# A nanobody against a Pseudomonas RelE/ParE family toxin

The target, a type II toxin-antitoxin system RelE/ParE family toxin from Pseudomonas: MRTIALTEKARSDLLSIHEYYVANAGPKVAAGIILHLLEKLDPLTIFSSMGRPALRPGVRELVFVRYPFLALYRINDQEIQVIRIRHQRNA

The starting binder, a 117-residue nanobody (VHH): DVQLVESGGGVVQPGGSLRLSCVASGYSFLSLIMGWYRQAPGKEREKVAHIIPVVYADYADSAKGRFTISRDESKNTVYLQMNSLRPEDTAAYYCRADSRRYKRTYWGQGTLVTVSS

In silico complex, binder last:
């Protein structure tokens, strides 16, 4: 079973999402949203390929259903490295 | 299931420092709310600190300015750095994990901290 590591950019992305929801829904709801996103990443420790290939070689993306974000990640020998949490734009 | 194993307790003089570690095992570490509680002899167990991953840490008044909770997701470990220890900090220290998804609370078996001259 692999562990999950968050890069500094991924941490910063999550903090920005948290700040947005604090302003729009309050701190309790915002913390719950962050915890929800992290809960959806947990299965990658077992099912590392459950996301889809991203444009960049070696990078995969996991699309969140409930909130308009996706996680960019790569699979290393011992860990799942989450690189970014980005807003999924609707055109 | 999550299993929690604490370490780092011991005997220290007043003003000293200790670093407690709690290693979590199981598949669901990243989303766990992790915390430290303590129970002195004859007292109820009380919160010392907790950390919501990425977002923030929260401390009991007795811990503010002296204790720091932190996480290392790559090691599935949460720490409690305890500085400026006082005799009233003597207690068994317990690691706690809460899973909101499964509505479960997990406890470690505890590590003893004794602060005495």

The site was a largely helical face of the toxin, bordered by a strand. Its hydrophobic residues included I4, L6, L14, L15, I34, L35, L38, L41 and I46, with charged R11, E39 and D42 around them. The nanobody's CDR1 lay along target L38 to I46 and reached the strand, CDR2 met the surface from L14 to L35, and CDR3 touched L35 and E39. Nanobody positions are numbered sequentially, without an antibody numbering scheme.

All structures and binding effects described here were computed, and none was measured. Each variant was built on, and compared with, the best design so far, called the template.

## CDR1 at D42 and the flank of CDR3

The first variant, S28->A/S31->R, showed a large decrease in predicted affinity. In the template, both binder serines hydrogen-bonded to target D42, and S31 also rested against target L38 and E39. The variant gave no reliable model of the complex, so its contacts could not be read. Both hydroxyls were gone, and arginine may have been too bulky for the space serine had occupied, but the two effects could not be separated.

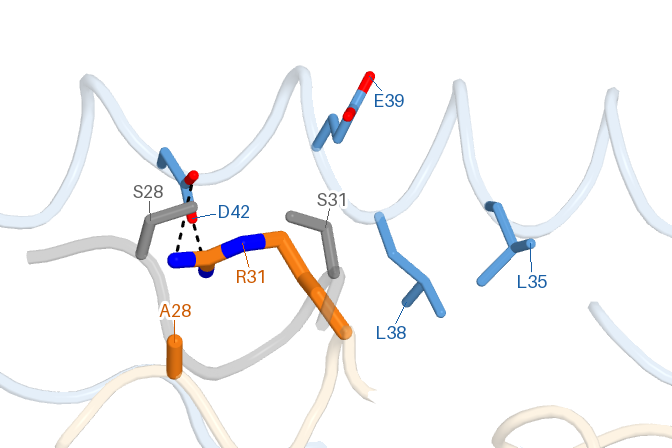
The binder edits S28->A/S31->R near target L35, L38, E39 and D42, with old side chains in gray, new ones in orange and target residues in blue. These views use one predicted model apiece and draw its polar contacts as dashes; some don't hold up in repeat predictions, and the text doesn't count them.

K103->G left predicted affinity about the same. Neither lysine nor glycine at this CDR3 position made lasting contact with the toxin, so removing the long, charged side chain apparently cost the interface nothing. The starting design remained the template.

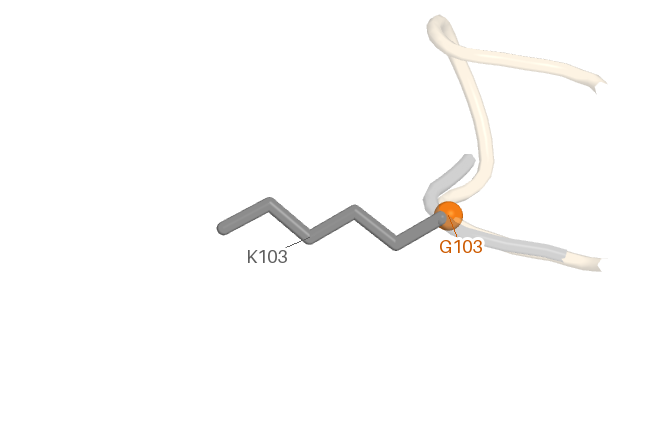
The binder edit K103->G, with no target residue near enough to be drawn.

## CDR2 at L14 and L15

With V54->I, predicted affinity was essentially unchanged. Binder V54 lay against target L14 and L15. Isoleucine, one carbon larger, kept these contacts and reached target I34, while the neighboring binder V55 picked up target A31. The patch evidently had room for either branched hydrophobic residue, but the extra contact brought no clear benefit, and the edit was not kept.

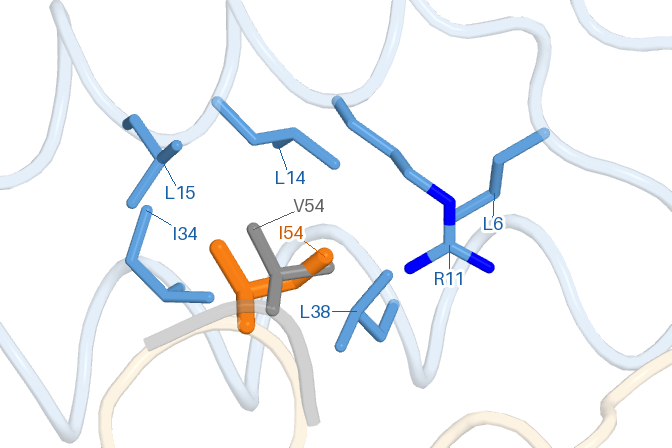
The binder edit V54->I among target L6, R11, L14, L15, I34 and L38.

Y27->Q/S28->N/V54->I also made little difference to predicted affinity. Binder I54 again reached target I34. In CDR1, Q27 preserved the tyrosine's contact with target I46 and added M1, while N28 lay against target D42 without the serine's hydrogen bond. That bond therefore seemed dispensable, at least in this combination. The template did not change.

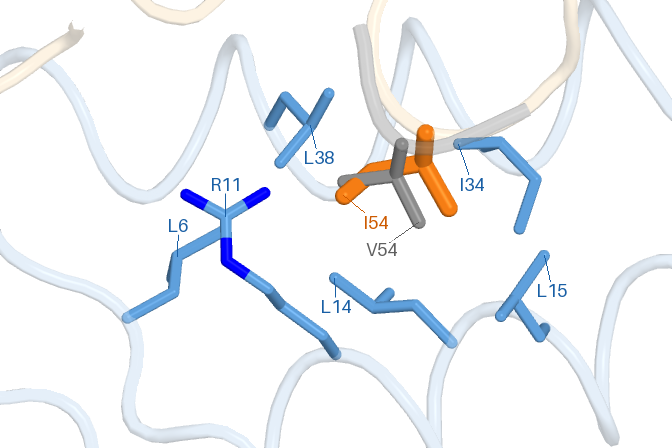
The binder edit V54->I from the three-edit variant, with target L6, R11, L14, L15, I34 and L38.

## CDR1 between I4 and I46

Predicted affinity increased greatly with S28->G/Y102->L. Binder G28 only grazed target D42, giving up the serine's hydrogen bond, but its neighbors engaged more closely. Binder Y27 now lay on target D42 and P43 as well as I46, and the backbone of binder S31 gained a hydrogen bond to D42.

Glycine has no side chain and can adopt backbone angles that other residues disfavor, which may have let the loop settle against the helix. Position 102 had no persistent target contact as tyrosine or leucine, although an indirect contribution could not be excluded. Both edits entered the template.

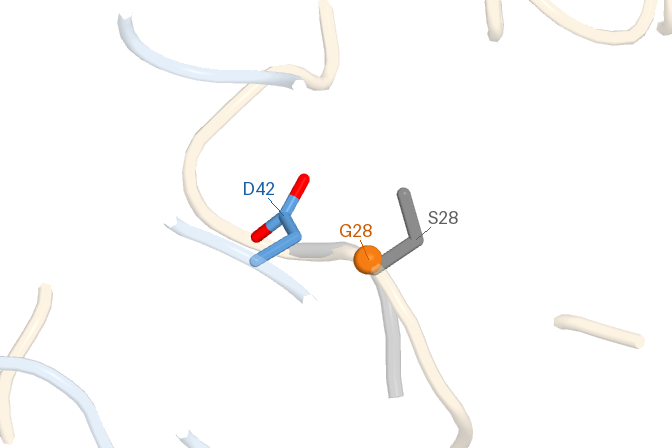
The binder edit S28->G beside target D42.

G26->L/F29->K/L30->I decreased predicted affinity. Binder L30 had reached into a hydrophobic pocket formed by target I4, L6, L38 and L41. Isoleucine, which branches closer to the backbone, kept the backbone hydrogen bond to target D42 but no longer reached L41. Binder L26 lost the glycine's faint contact with target M1, and K29, like F29, only brushed D42.

Nearby, binder Y27 came away from target D42 and P43, and the S31 backbone bond disappeared. A poorer pocket fit or a reshaped loop could have accounted for the decrease, and the edits were dropped.

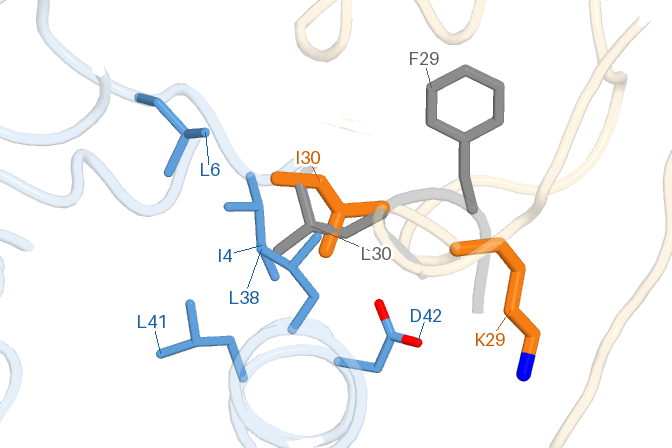
The binder edits F29->K/L30->I near target I4, L6, L38, L41 and D42.

The single edit L32->M increased predicted affinity and was carried forward. Neither side chain made steady contact with the toxin, and the backbone hydrogen bond from binder S31 to target D42 was actually lost. The contacts did not explain the gain, though flexible methionine may have supported the loop differently from within the nanobody.

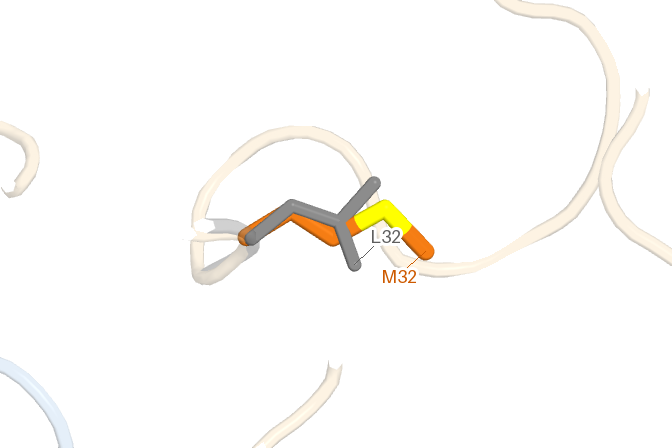
The binder edit L32->M, with no target residue close enough to appear.

## The surface from H18 to E39

A large decrease in predicted affinity followed Y27->L/V55->I/R100->Y. In the template, binder R100 lay on target G32 and L35, hydrogen-bonded to the G32 backbone and formed a salt bridge with E39. Tyrosine touched target L35, H36 and E39 but made neither polar interaction, and it had no positive charge to offer the glutamate.

Binder L27 touched target M1 and I46 but lost D42 and P43. Binder I55 added target A31 to its contacts with H18 and I34, while binder I52 left target L35. The missing salt bridge was a plausible cause, though no edit was isolated. None was retained.

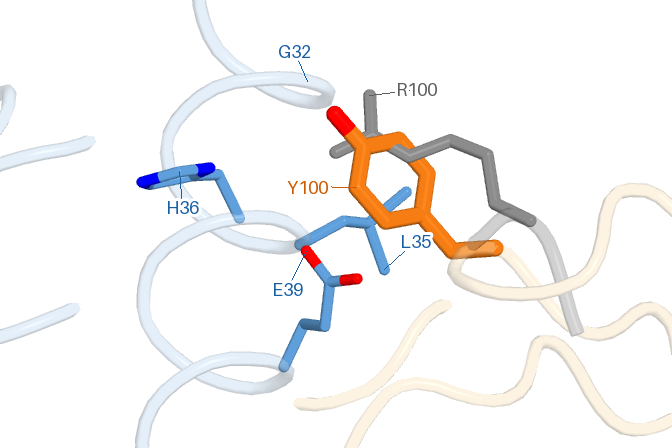
The binder edit R100->Y beside target G32, L35, H36 and E39.

V55->N sharply decreased predicted affinity. Binder V55 had packed against target H18 and I34, whereas asparagine lost both and made only a glancing contact with target R11. The two side chains are similar in size, but an amide needs hydrogen-bond partners to repay the cost of leaving water. This largely nonpolar spot probably offered none, and valine stayed in the template.

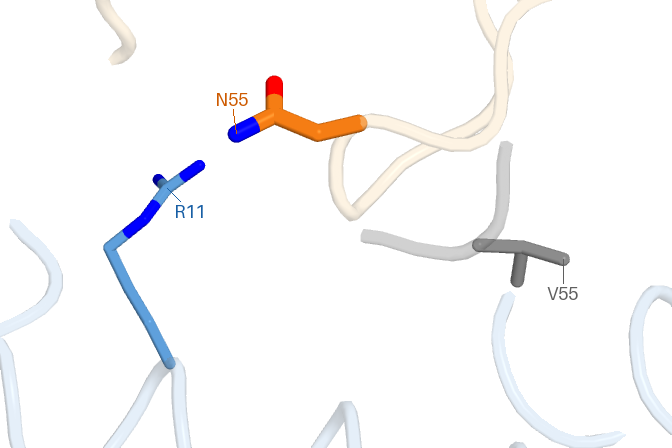
The binder edit V55->N near target R11, with the old binder overlaid on the new pose.

Predicted affinity held roughly steady with I33->T/R101->A. Binder T33, branched like isoleucine but smaller and more polar, still rested on target L35. Binder A101 touched target E39 as the arginine had, and the backbone bond from binder S31 to target D42 returned. Unlike R100, R101 had formed no salt bridge with E39, which may explain why its charge could be spared. The template was left as it was.

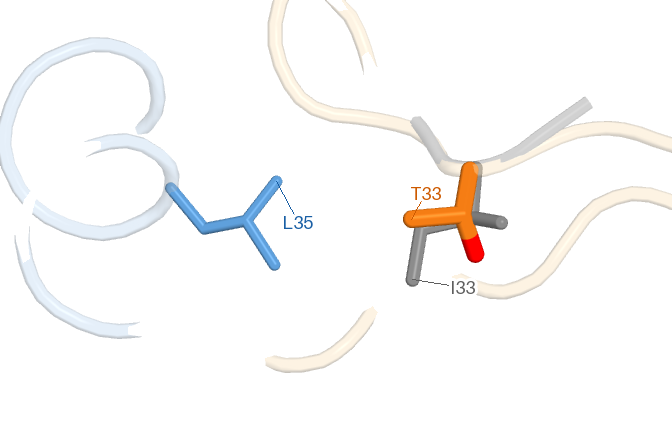
The binder edit I33->T next to target L35.

D58->E produced no appreciable change in predicted affinity. It lengthened an acidic CDR2 side chain by one carbon, and neither form engaged the toxin consistently. The edit was not adopted at this point.

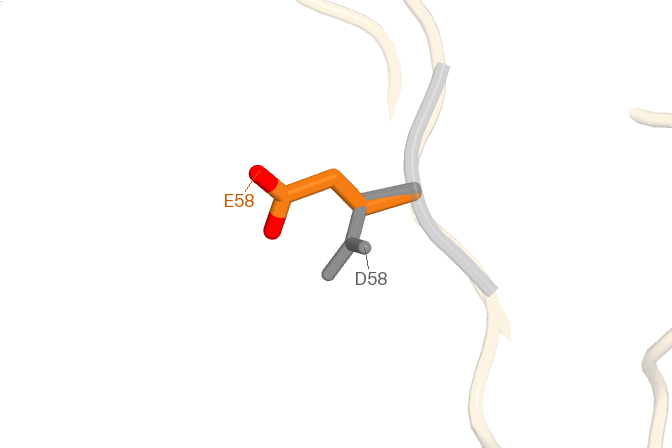
The binder edit D58->E, with no target residue within drawing range.

## The CDR1 and CDR2 faces

L30->Y caused a large decrease in predicted affinity. Binder L30 had occupied the pocket of target I4, L6, L38 and L41, with its backbone bonded to D42. With tyrosine, the complex could not be modelled with confidence. A rigid ring ending in a hydroxyl was probably too large and too polar for this aliphatic pocket, and leucine was retained.

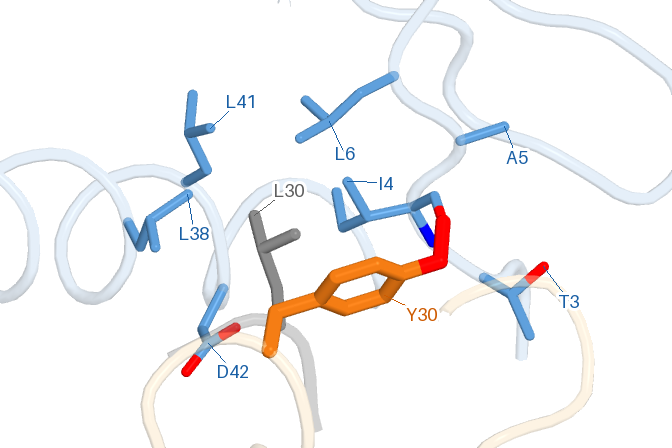
The binder edit L30->Y among target T3, I4, A5, L6, L38, L41 and D42.

Y56->S/D58->E/R101->A increased predicted affinity. Binder positions 56 and 58 had no stable target contact before or after, and A101 kept the contact with target E39. Elsewhere, binder V54 gained target I34, V55 gained target A31, and the S31 backbone bonded to target D42 again. Binder R100 lost its bond to the target G32 backbone.

D58->E had been neutral alone, and R101->A neutral alongside I33->T. Removing the bulky Y56 may therefore have helped CDR2 settle, but that edit was never tested alone, and the combination could have mattered. All three joined the template.

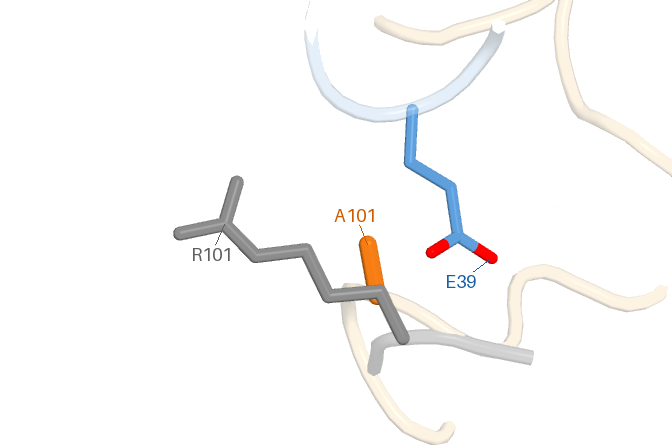
The binder edit R101->A beside target E39.

With I33->W, predicted affinity decreased steeply. Binder I33 had rested on target L35, but tryptophan found no steady contact, and binder A101 lost target E39. Since the smaller threonine had been tolerated here, the indole was probably too large to fit and disturbed the adjacent CDR3. The template kept isoleucine.

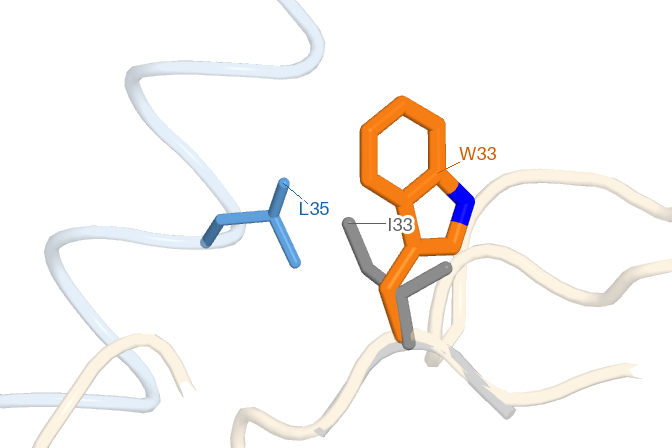
The binder edit I33->W near target L35.

G28->S/S56->Y/A57->T greatly decreased predicted affinity. It restored two starting residues, and binder S28 recovered its hydrogen bond to target D42, while binder Y27 lost D42 and P43. Positions 56 and 57 remained without steady target contacts. This mirrored the earlier glycine variant and suggested that seating the tyrosine was worth more than the serine's bond, although the CDR2 edits may also have contributed. The variant was set aside.

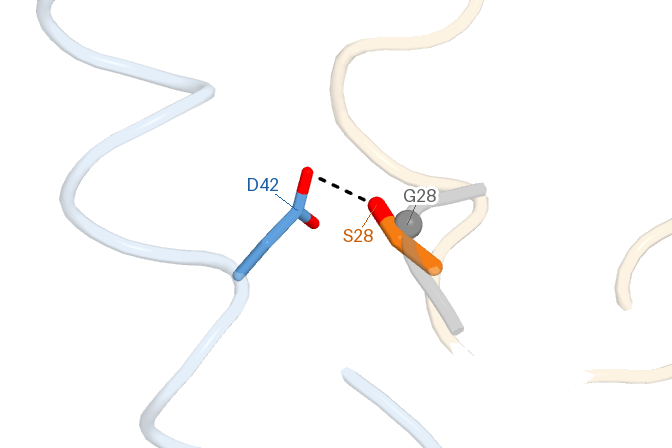
The binder edit G28->S next to target D42.

Y27->V/F29->L/L30->E also gave a large decrease in predicted affinity, and no dependable model of the complex emerged. In the template, binder Y27 covered target D42, P43 and I46, F29 grazed D42, and L30 filled the hydrophobic pocket. Glutamate would have brought a negative charge into that pocket, close to acidic D42, and valine offered much less surface than tyrosine. Either could have been costly, and the edits were not kept.

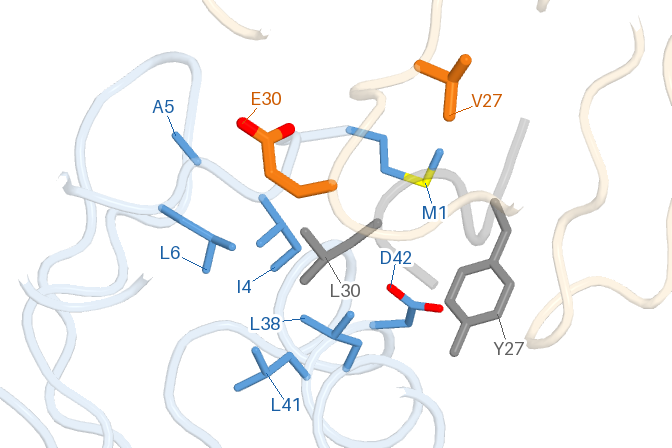
The binder edits Y27->V/L30->E near target M1, I4, A5, L6, L38, L41 and D42.

## The final interface

The best design overall carried S28->G/L32->M/Y56->S/D58->E/R101->A/Y102->L. Its predicted affinity was far higher than that of the starting nanobody, and its interface was modelled with confidence.

Its sequence: DVQLVESGGGVVQPGGSLRLSCVASGYGFLSMIMGWYRQAPGKEREKVAHIIPVVSAEYADSAKGRFTISRDESKNTVYLQMNSLRPEDTAAYYCRADSRALKRTYWGQGTLVTVSS

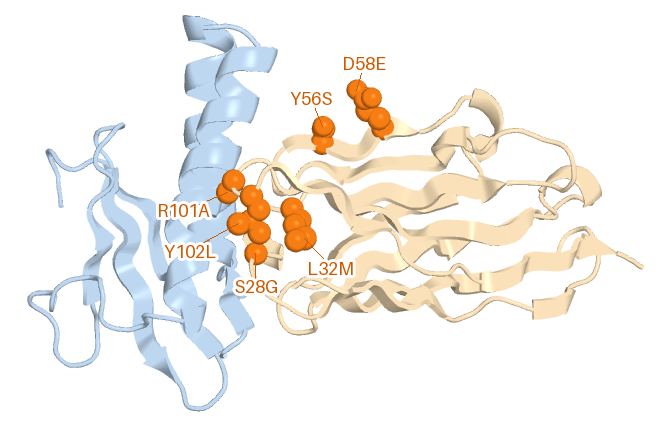
The whole final complex, with the target in pale blue, the binder in pale orange and the side chains that differ from the start as orange spheres.

The predictions favored aliphatic side chains on the toxin's hydrophobic face. Binder L30 suited the pocket of target I4, L6, L38 and L41. Valine or isoleucine at binder position 54 suited target L14 and L15, and V55 suited target H18, A31 and I34. Target L35 was covered by binder I52, P53 and a modestly sized residue at position 33.

Around that core, the favored design placed binder Y27 over target D42, P43 and I46, with G28 beside it and a small hydrogen-bonding S31 at D42. Binder R100 paired with target E39, and framework E73, which was never varied, paired with target R11. Away from direct contact, the predictions favored binder M32 and, less certainly, S56.

The clearest choices to avoid, on these predictions, were tyrosine at binder position 30, tryptophan at 33 and asparagine at 55. Glutamate at 30, arginine at 31 and loss of R100 were also suspect, though each was tested only alongside other edits.